The binder in this story covers a mixed surface on the aromatic ring-opening dioxygenase LigA. An exposed strand runs through the patch, with a helix bearing leucine and tryptophan side chains on one side and a tyrosine-rich helix on the other. Several acidic residues are scattered around these oily surfaces.

Target sequence: MIPGTAVLSIDALTVAVEESPRYRDAAGAQAADGMSGMFGGWEAAGDDPDGGLLAGYLASVAEYSGRPVDRLRMLTARADGEDVVETALRALGPPPGPQPFVLVHSGADRDTLGAALPRLVHEMGWEVTEDMGLTHLGDLGGAAVVDLVSWWADPRAGATAVVLDQPLFALADAVPERLTAVGLRFGAGDGPLRVLARGEGGPVPESDHVFSGPGACGGWPELHRALQHDEPRPDDRILVRCGAGEHHAWVLLSRAAGTPWEL

Starting design, an 87-residue minibinder: SRKVKVKIYVDKDGNVVVVDESDDDDIKIFQEGNIIFIKYKTSKGLPEIAPPAYSFRGKFSNELKESIVRFALKHVLKSVGIDLEDD

Structure prediction before any mutation:
Amino acid sequence: MIPGTAVLSIDALTVAVEESPRYRDAAGAQAADGMSGMFGGWEAAGDDPDGGLLAGYLASVAEYSGRPVDRLRMLTARADGEDVVETALRALGPPPGPQPFVLVHSGADRDTLGAALPRLVHEMGWEVTEDMGLTHLGDLGGAAVVDLVSWWADPRAGATAVVLDQPLFALADAVPERLTAVGLRFGAGDGPLRVLARGEGGPVPESDHVFSGPGACGGWPELHRALQHDEPRPDDRILVRCGAGEHHAWVLLSRAAGTPWEL
Amino acid sequence: SRKVKVKIYVDKDGNVVVVDESDDDDIKIFQEGNIIFIKYKTSKGLPEIAPPAYSFRGKFSNELKESIVRFALKHVLKSVGIDLEDD
């Protein structure tokens, strides 16, 4: 049985995109350029006498992906700029009060999961009661995050979530053209986008608008664009899809009448 | 369909522990710290699932931590056609 199901609204939605992200050879990255900052959490957790945690992790990733390590590329750490997650959070703004924070990744994090969350919370100066991070939810993360928040959050306190489509690793011939982060602020069910239902697989419910897209962020970026153009009308039913084919998930929303959308 | 069984509990230090209780030699789940590794044998060779990881900071009930990790693991396994047995 799934733990408690809070009644939720989405009070704010932000999107950040980085075009043409840079990737470099994964096999050489450990030795060539002073990797300590890039894998700080992994290095601190590693105690492997045979080559460190990073080498073992790369071997595991190659094994699980079915690809040789020498064809893997790894996302280049930014020296001093904001990445998409920081941009999306800054646009979302601080929470109205103390609340939980959820980070969901489509794949592996640049640090070990959890190292980025404390840093981000500290840098934003936000009051966070608890935080949680999950990796490797694949293309379904954008819908799954709604389930996670509904289980955990006290609706009166709200919650902040980020869905991150920023794969740490890519194949040399399939390097992503863009990285995406979606920021979501959840409220008590009386906000501008009310969560009506959510599901995985099967037939989707009827809706007036369907938004979809690639990766874990799915249809959220297109919904964001549509909201900025005031396209969903009051009481419209809005379907946000993540994934495709047999492996898809969805969130059904309604645009609340009389409640203005401010982002 | 292929199925696995795990025991998920929270230890004395607040860490979530995942123990593979399956009797299927072709599917193995093991854990190093907060990273869960899934290895499974297909007719075509090596497994294709990258390892999931999780983190929790602050007050989470043990039941909630267990449920969230089970949810994430179930989700990853389903993506490759493996059912996680319910408790």
């Amino acid at each position: 049985m799934i733990p408690g199901t809070a009644v939720l609204s989405i009070d704010a939605l932000t999107v950040a995109v980085e075009e043409s992200p840079r990737y470099r050879d994964a096999a050489g990255a450990q030795a060539a350029d002073g990797m300590s900052g890039m894998f700080g959490g992994w290095e601190a957790a590693g105690d492997d006498p045979d080559g460190g945690l990073l080498a073992g992790y790369l071997a595991s990733v190659a094994e699980y992906s079915g690809r040789p390590v020498d064809r893997l590329r790894m996302l280049t750490a930014r020296a001093d700029g904001e990445d998409v997650v920081e941009t999306a959070l800054r646009a979302l703004g601080p929470p109205p009060g103390p609340q939980p924070f959820v980070l969901v990744h489509s794949g592996a994090d640049r640090d070990t999961l959890g190292a980025a969350l404390p840093r981000l919370v500290h840098e934003m100066g936000w009051e966070v009661t608890e935080d949680m991070g999950l990796t490797h939810l694949g293309d379904l993360g954008g819908a799954a995050v709604v389930d996670l928040v509904s289980w955990w959050a006290d609706p009166r306190a709200g919650a902040t979530a980020v869905v991150l489509d920023q794969p740490l690793f890519a194949l040399a011939d399939a390097v992503p053209e863009r990285l995406t982060a979606v920021g979501l602020r959840f409220g008590a069910g009386d906000g501008p986008l009310r969560v009506l239902a959510r599901g995985e697989g099967g037939p989707v419910p009827e809706s007036d608008h369907v938004f979809s897209g690639p990766g874990a962020c799915g249809g959220w970026p297109e919904l964001h664009r549509a909201l900025q153009h005031d396209e969903p009308r009051p009481d419209d039913r809005i379907l946000v899809r993540c994934g495709a084919g047999e492996h898809h998930a969805w969130v059904l929303l309604s645009r609340a009448a009389g409640t203005p959308w401010e982002l | 369909s292929r199925k696995v069984k795990v025991k998920i509990y929270v230890d004395k230090d607040g860490n979530v522990v995942v123990v593979d209780e399956s009797d299927d030699d072709d599917i193995k789940i093991f854990q190093e710290g907060n990273i869960i590794f899934i290895k499974y044998k297909t007719s075509k060779g090596l497994p294709e699932i990258a390892p999931p990881a999780y983190s929790f900071r602050g007050k989470f009930s043990n039941e909630l931590k267990e449920s969230i990790v089970r949810f994430a693991l179930k989700h990853v396994l389903k993506s490759v056609g493996i059912d996680l047995e319910d408790d």

Nothing here is measured in a lab: the structures are computed, and each effect is judged by how a structure prediction model rates the interface.

In the starting model, binder residues 53 to 57 form a strand that pairs with the target's strand through backbone hydrogen bonds to T135, G133 and D131. A loop carrying F60 leads into the binder's helix, which lies across target M132, L134, L148 and W151. Elsewhere, binder F37 and K39 reach target Y64. Every design below makes two swaps in the parent sequence, meaning the best one so far.

## Design 1: G58N + S79N

G58N + S79N ranks far lower than the starting design. Binder G58 sits in the loop just after the pairing strand, grazing target T129 and E130, while S79, near the end of the helix, has no consistent partner. With both changed to asparagine, the model cannot place the binder with confidence. Glycine may provide a backbone shape or a close fit that this loop needs, though either swap could be responsible.

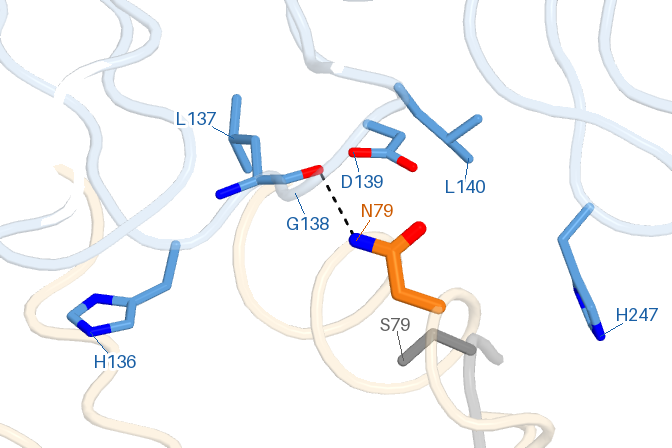
S79N near target H136, L137, G138, D139, L140 and H247, with the old side chain in gray, the new one in orange and the target's residues in blue. Throughout, dashed lines are the polar contacts of just the one model drawn; only those that persist from model to model count as bonds in the text.

## Design 2: I35E + F56Y

Predicted affinity falls with I35E + F56Y. Binder I35, on a strand, rests against target W42, whereas glutamate lies against L113 instead. On the pairing strand, F56 covers target M132, but tyrosine only brushes M132 and D131. The binder shifts: its L46 and P47 find new hydrophobic partners, while F37 leaves target Y64 and F60 leaves D131 and M132. Both swaps add polarity at oily contacts, which plausibly explains the loss.

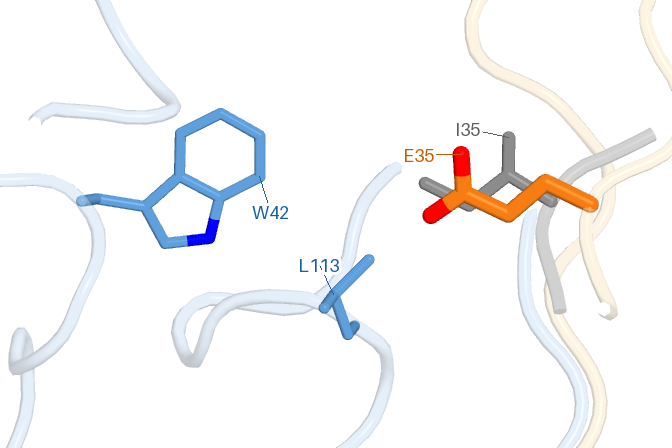
I35E with target W42 and L113.

## Design 3: R57Q + I68M

R57Q + I68M is predicted to be damaging. Binder R57 ends the pairing strand, leaning on target P118 and forming a salt bridge with D131. Glutamine keeps the backbone hydrogen bond to D131 but loses both the bridge and P118. In the helix, methionine at 68 still reaches target M132 but trades L134 and L148 for W151 and W152. The missing charge and the rearranged hydrophobic contact are both reasonable suspects.

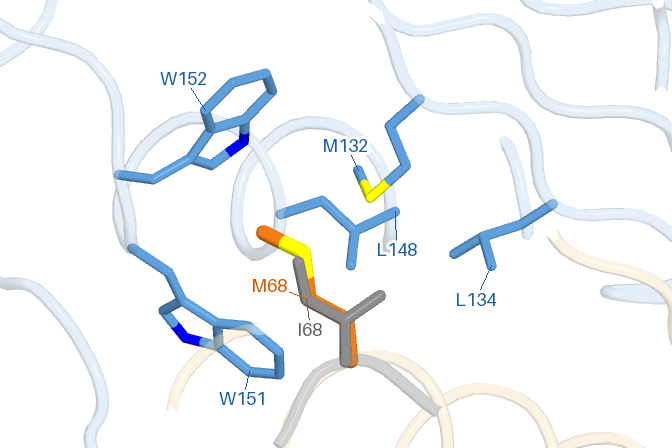
I68M among target M132, L134, L148, W151 and W152.

## Design 4: L46E + G58D

L46E + G58D brings a large predicted loss. Binder L46 is a strand residue with no regular target contact, and the new design has no reliable bound arrangement to inspect. Aspartate at 58 would put a negative charge near target E130, which may be unfavorable. This is also the second time that replacing G58 accompanies a collapse of the predicted complex.

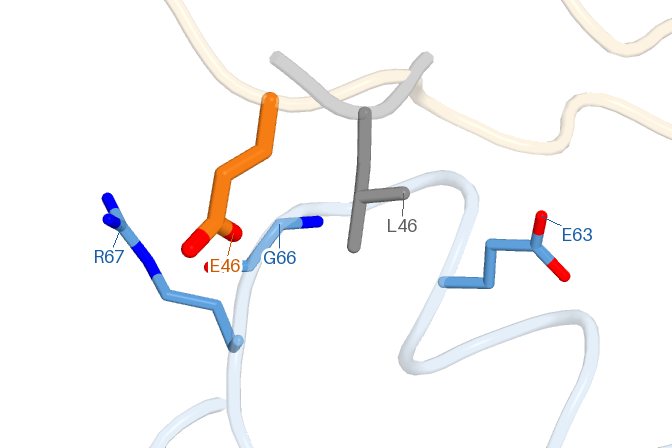
L46E near target E63, G66 and R67, with the variant laid onto the earlier design's pose.

## Design 5: E48Q + F60N

With E48Q + F60N, the design ranks lower. Strand residue 48 of the binder goes from skimming target S65 to having no stable contact. The larger change is in the loop, where F60 spreads its ring across target E130, D131, M132 and W152. Asparagine offers a hydrogen bond to W152 in place of all that packing, probably a poor trade. Binder A50 also slips off target H136.

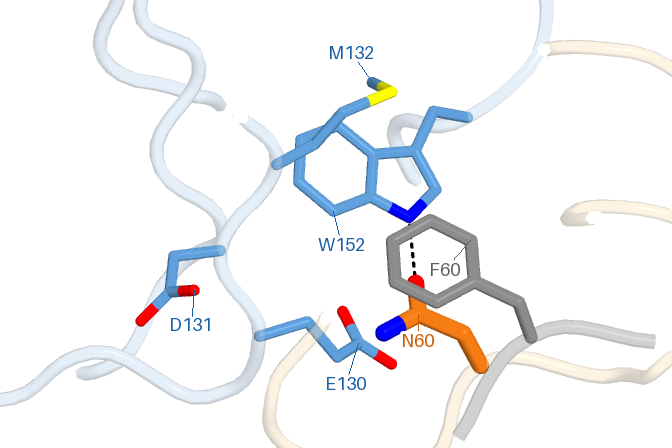
F60N with target E130, D131, M132 and W152.

## Design 6: P51R + A53P

P51R + A53P is predicted to be tolerated, ranking about level with the parent sequence. In the loop before the pairing strand, binder P51 makes a backbone hydrogen bond to target H136. Arginine turns instead to T112 and L113 and forms a salt bridge with D109. Proline at 53, which has no backbone NH to donate, keeps part of the pairing with target T135 but gives up alanine's contact with L113.

The binder shifts and sheds contacts with target W42, H136 and L148, so gains and losses may simply cancel. The parent sequence stays as it is.

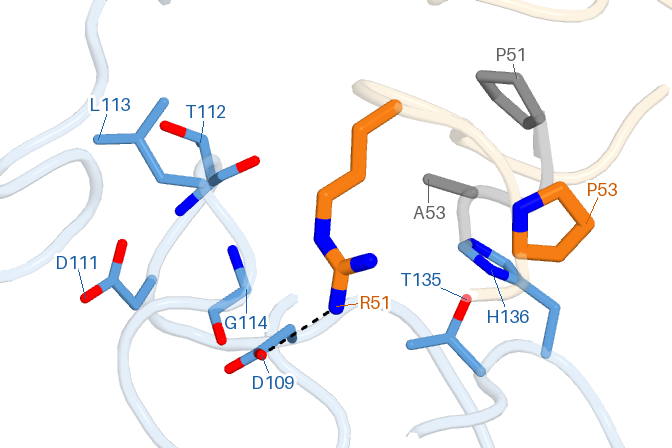
P51R + A53P with target D109, T112, L113, T135 and H136, with the old binder laid onto the new pose.

## Design 7: P47I + F71R

The result of P47I + F71R is a predicted loss. Binder strand residue 47 loses only a glancing contact with target S65. F71, however, sits in the middle of the binder's helix against target A144, L148 and W151. Arginine keeps W151 and gains a salt bridge to D147, but leaves A144 and L148, and binder K78 loses its bridge to target E200. The new charge pair probably cannot replace a ring on this hydrophobic patch.

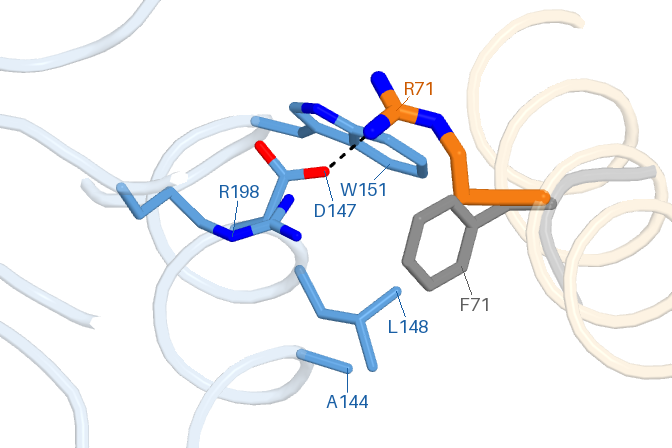
F71R with target A144, D147, L148 and W151.

## Design 8: F56L + F60V

F56L + F60V lowers predicted affinity. Leucine at binder position 56 keeps target M132 and also reaches W152, but valine at 60 retains only E130 from phenylalanine's broad footprint. The binder moves, breaking the salt bridge between its R57 and target D131 and losing contacts with L113 and L148. Together with design 5, this suggests that position 60 needs a large side chain.

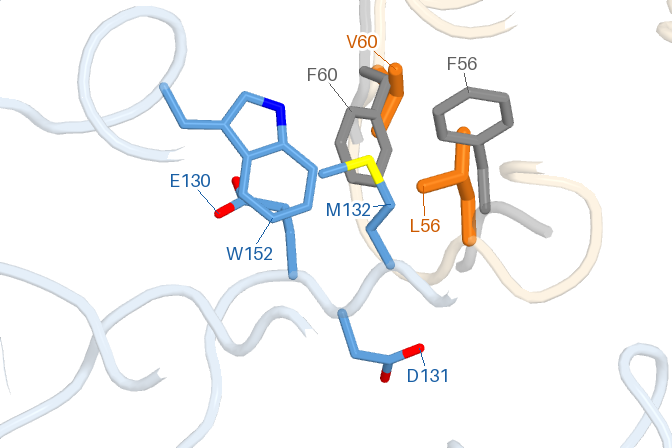
F56L + F60V with target E130, D131, M132 and W152.

## Design 9: A50G + S79Y

A50G + S79Y ranks higher and becomes the new parent sequence. Binder A50, on a strand, touches target H136, and glycine replaces that packing with a backbone hydrogen bond to the same residue. Tyrosine at 79, like the serine before it, has no steady partner in this model, and binder I35 loses target W42. The hydrogen bond may help, but these small changes do not clearly explain the gain.

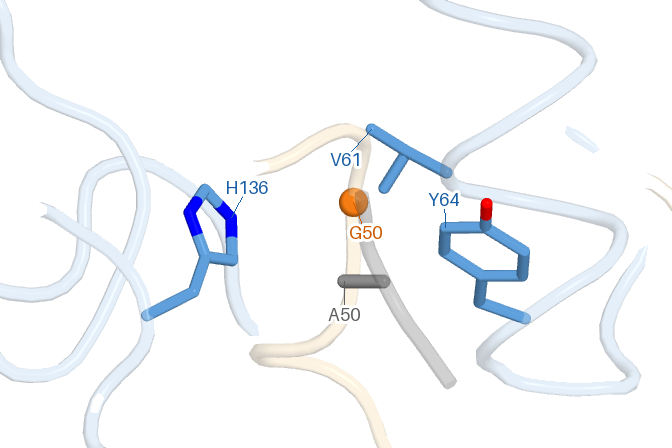
A50G near target V61, Y64 and H136.

## Design 10: E32W + R57A

E32W + R57A is predicted to be damaging relative to the new parent sequence. On one of the binder's strands, tryptophan at 32 reaches target W42 and Y57, where glutamate made no lasting contact. Alanine at binder position 57 preserves the backbone pairing with target D131 but loses the salt bridge and the contact with P118. Binder I68 also leaves target L148. Glutamine lost the same arginine contacts in design 3, so the long, positive side chain seems to matter.

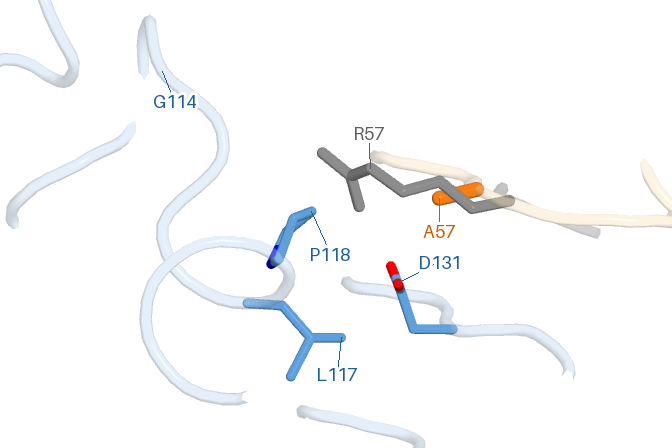
R57A with target G114, L117, P118 and D131.

## Design 11: I38W + G58V

Predicted affinity falls sharply for I38W + G58V. In the parent sequence, binder strand residue I38 lies against target Y64, and tryptophan may be too bulky there. The model finds no convincing placement, so that cannot be checked. Neutral polar, acidic and hydrophobic replacements for G58 have now all ended this way. Each came with a different second swap, which points to the glycine itself as the likely requirement.

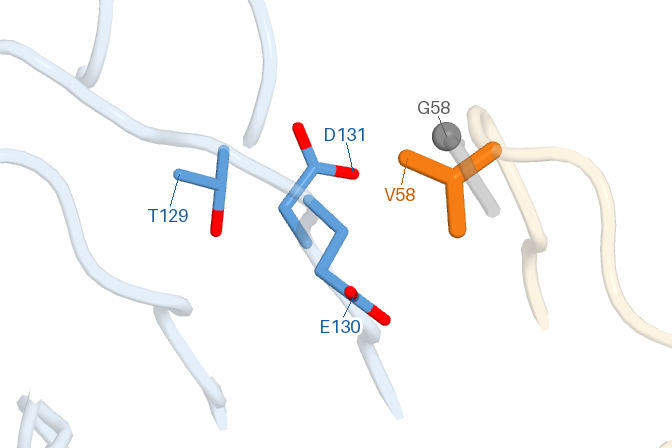
G58V beside target T129, E130 and D131.

## Design 12: K44F + F56L

K44F + F56L is predicted to be advantageous, and both swaps are carried forward. Binder loop residue K44 only skims target S65, and phenylalanine finds no consistent partner. Leucine at 56 covers target M132, as phenylalanine did. Elsewhere, binder S55 loses a hydrogen bond to target G133, F60 leaves D131 and I68 leaves L148, so the contacts do not account for the gain.

The result does show that leucine can work at 56, which makes F60V the likelier cause of the loss in design 8.

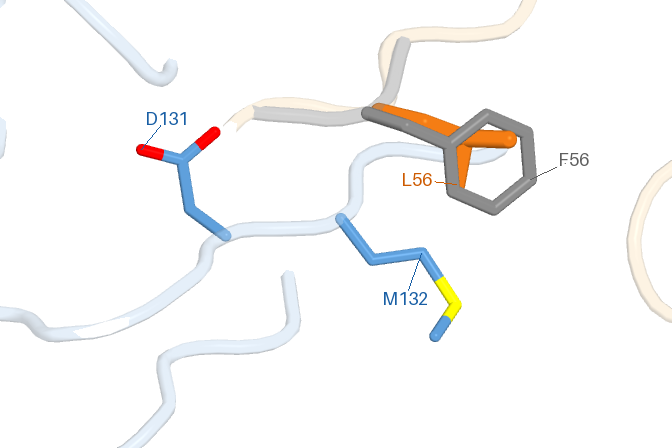
F56L with target D131 and M132.

## Design 13: P52I + Y54F

The P52I + Y54F design ranks below the parent sequence. Isoleucine in the binder's loop rests on target H136, just as proline does. On the pairing strand, phenylalanine at 54 keeps tyrosine's faint contacts with target G133 and L134 but not L113. Binder F37 leaves target W42, while P51, F60 and H75 pick up contacts. Nothing here offers a clear reason for the drop.

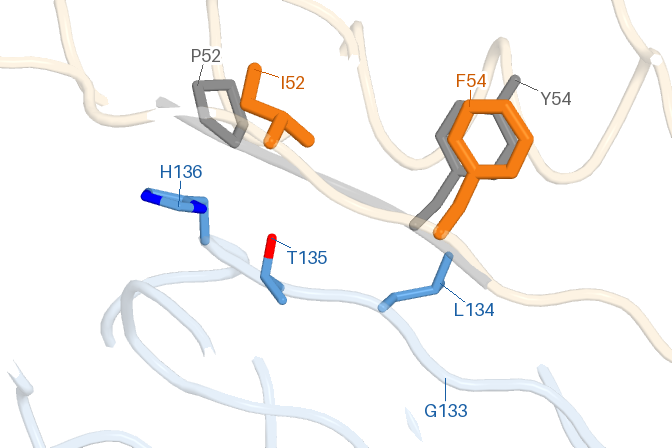
P52I + Y54F along target G133, L134, T135 and H136.

## Design 14: G50I + H75R

Predicted affinity rises with G50I + H75R, making this the parent sequence. In the binder's helix, H75 lies against target L137 and L140. Arginine keeps L140 and adds a salt bridge to E200, suiting a spot where a hydrophobic surface meets an acid. Isoleucine at 50 gives up glycine's hydrogen bond and only grazes target H136, so that bond is evidently dispensable here.

The binder also resettles, bringing its I49 onto target Y64, P51 onto H136 and F71 onto D147, while F37 leaves W42. The salt bridge is an appealing explanation, but either swap could contribute.

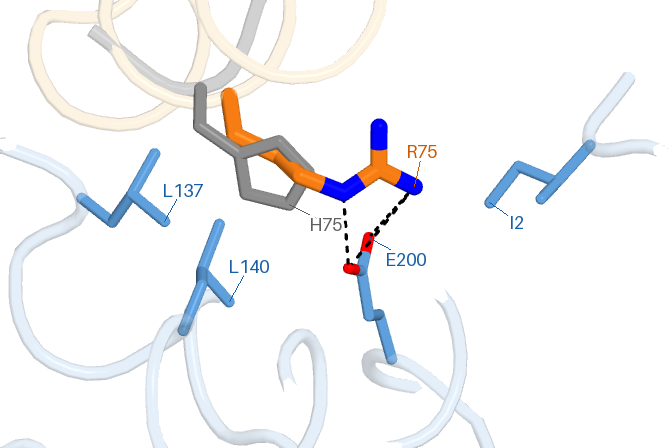
H75R with target I2, L137, L140 and E200.

## Design 15: F30E + P52M

F30E + P52M leaves predicted affinity essentially unchanged, and neither swap is kept. Binder strand position 30 stays out of the interface with either residue. Methionine at 52 takes over proline's contact with target H136, and binder I68 loses its contact with target W151. Proline therefore seems replaceable at 52, so design 13 may reflect a problem with isoleucine in particular, or with Y54F.

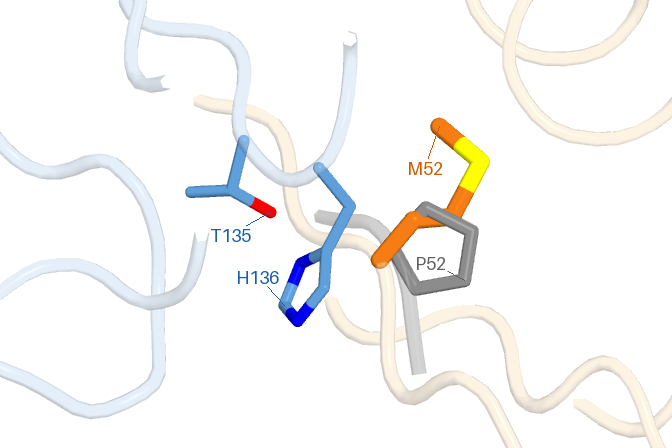
P52M beside target T135 and H136.

## Design 16: L56E + F71Y

L56E + F71Y is predicted to be severely damaging. Binder L56 covers target M132, while glutamate makes no stable contact at all. Tyrosine at 71 keeps target D147, L148 and W151 and adds a hydrogen bond to D147, but loses A144. The binder adopts a different pose altogether. A charge facing the oily methionine seems the likelier problem, although the tyrosine is not tested alone.

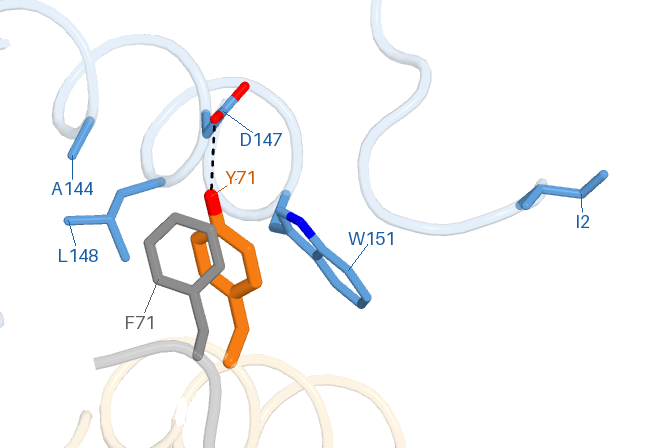
F71Y with target I2, A144, D147, L148 and W151.

## The resulting binder

The best sequence is design 14, which ranks far higher than the start and has a confidently predicted interface. Its net changes are K44F + A50I + F56L + H75R + S79Y.

Final sequence: SRKVKVKIYVDKDGNVVVVDESDDDDIKIFQEGNIIFIKYKTSFGLPEIIPPAYSLRGKFSNELKESIVRFALKRVLKYVGIDLEDD

In this model, binder Y79 lies against target G138, D139 and H247 and hydrogen bonds to D139, contacts it lacked when first introduced. Binder E48 also forms a salt bridge with target R67.

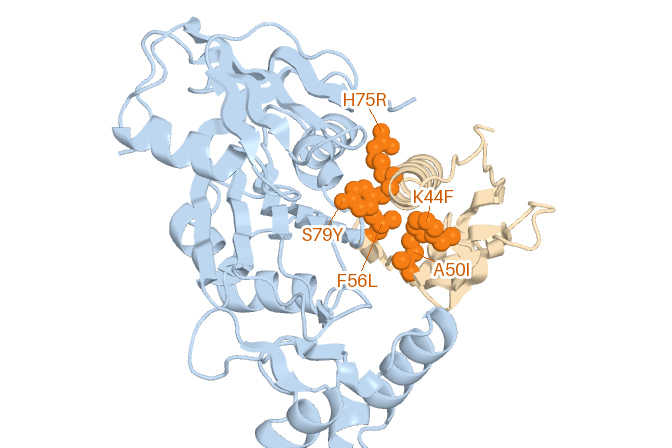
The whole final complex, with the target in pale blue, the binder in pale orange and the side chains that differ from the start as orange spheres.

## What this target wants

The predictions favor a binder that pairs its backbone with target D131, G133 and T135, here through residues 57, 55 and 53. Along that stretch they favor leucine or phenylalanine at 56 over target M132, arginine at 57 for target D131 and P118, glycine at 58, and a large ring at 60 against target E130 and W152.

On the binder's helix, the favored pattern is a hydrophobic center with a polar edge. L64, I68, F71 and A72 cover target M132, L134, L148, W151 and W152, while R75 and K78 meet target E200 and Y79 meets D139. Binder P51, P52 and V76 surround target H136, and K39, P47 and I49 contact target Y64.

The predictions argue against replacing G58, removing the charge at 57, shrinking F60, or putting polar groups at 56 and 71, even when they add a hydrogen bond or salt bridge. Because swaps always come in pairs, these preferences are inferences, firmest where several designs agree.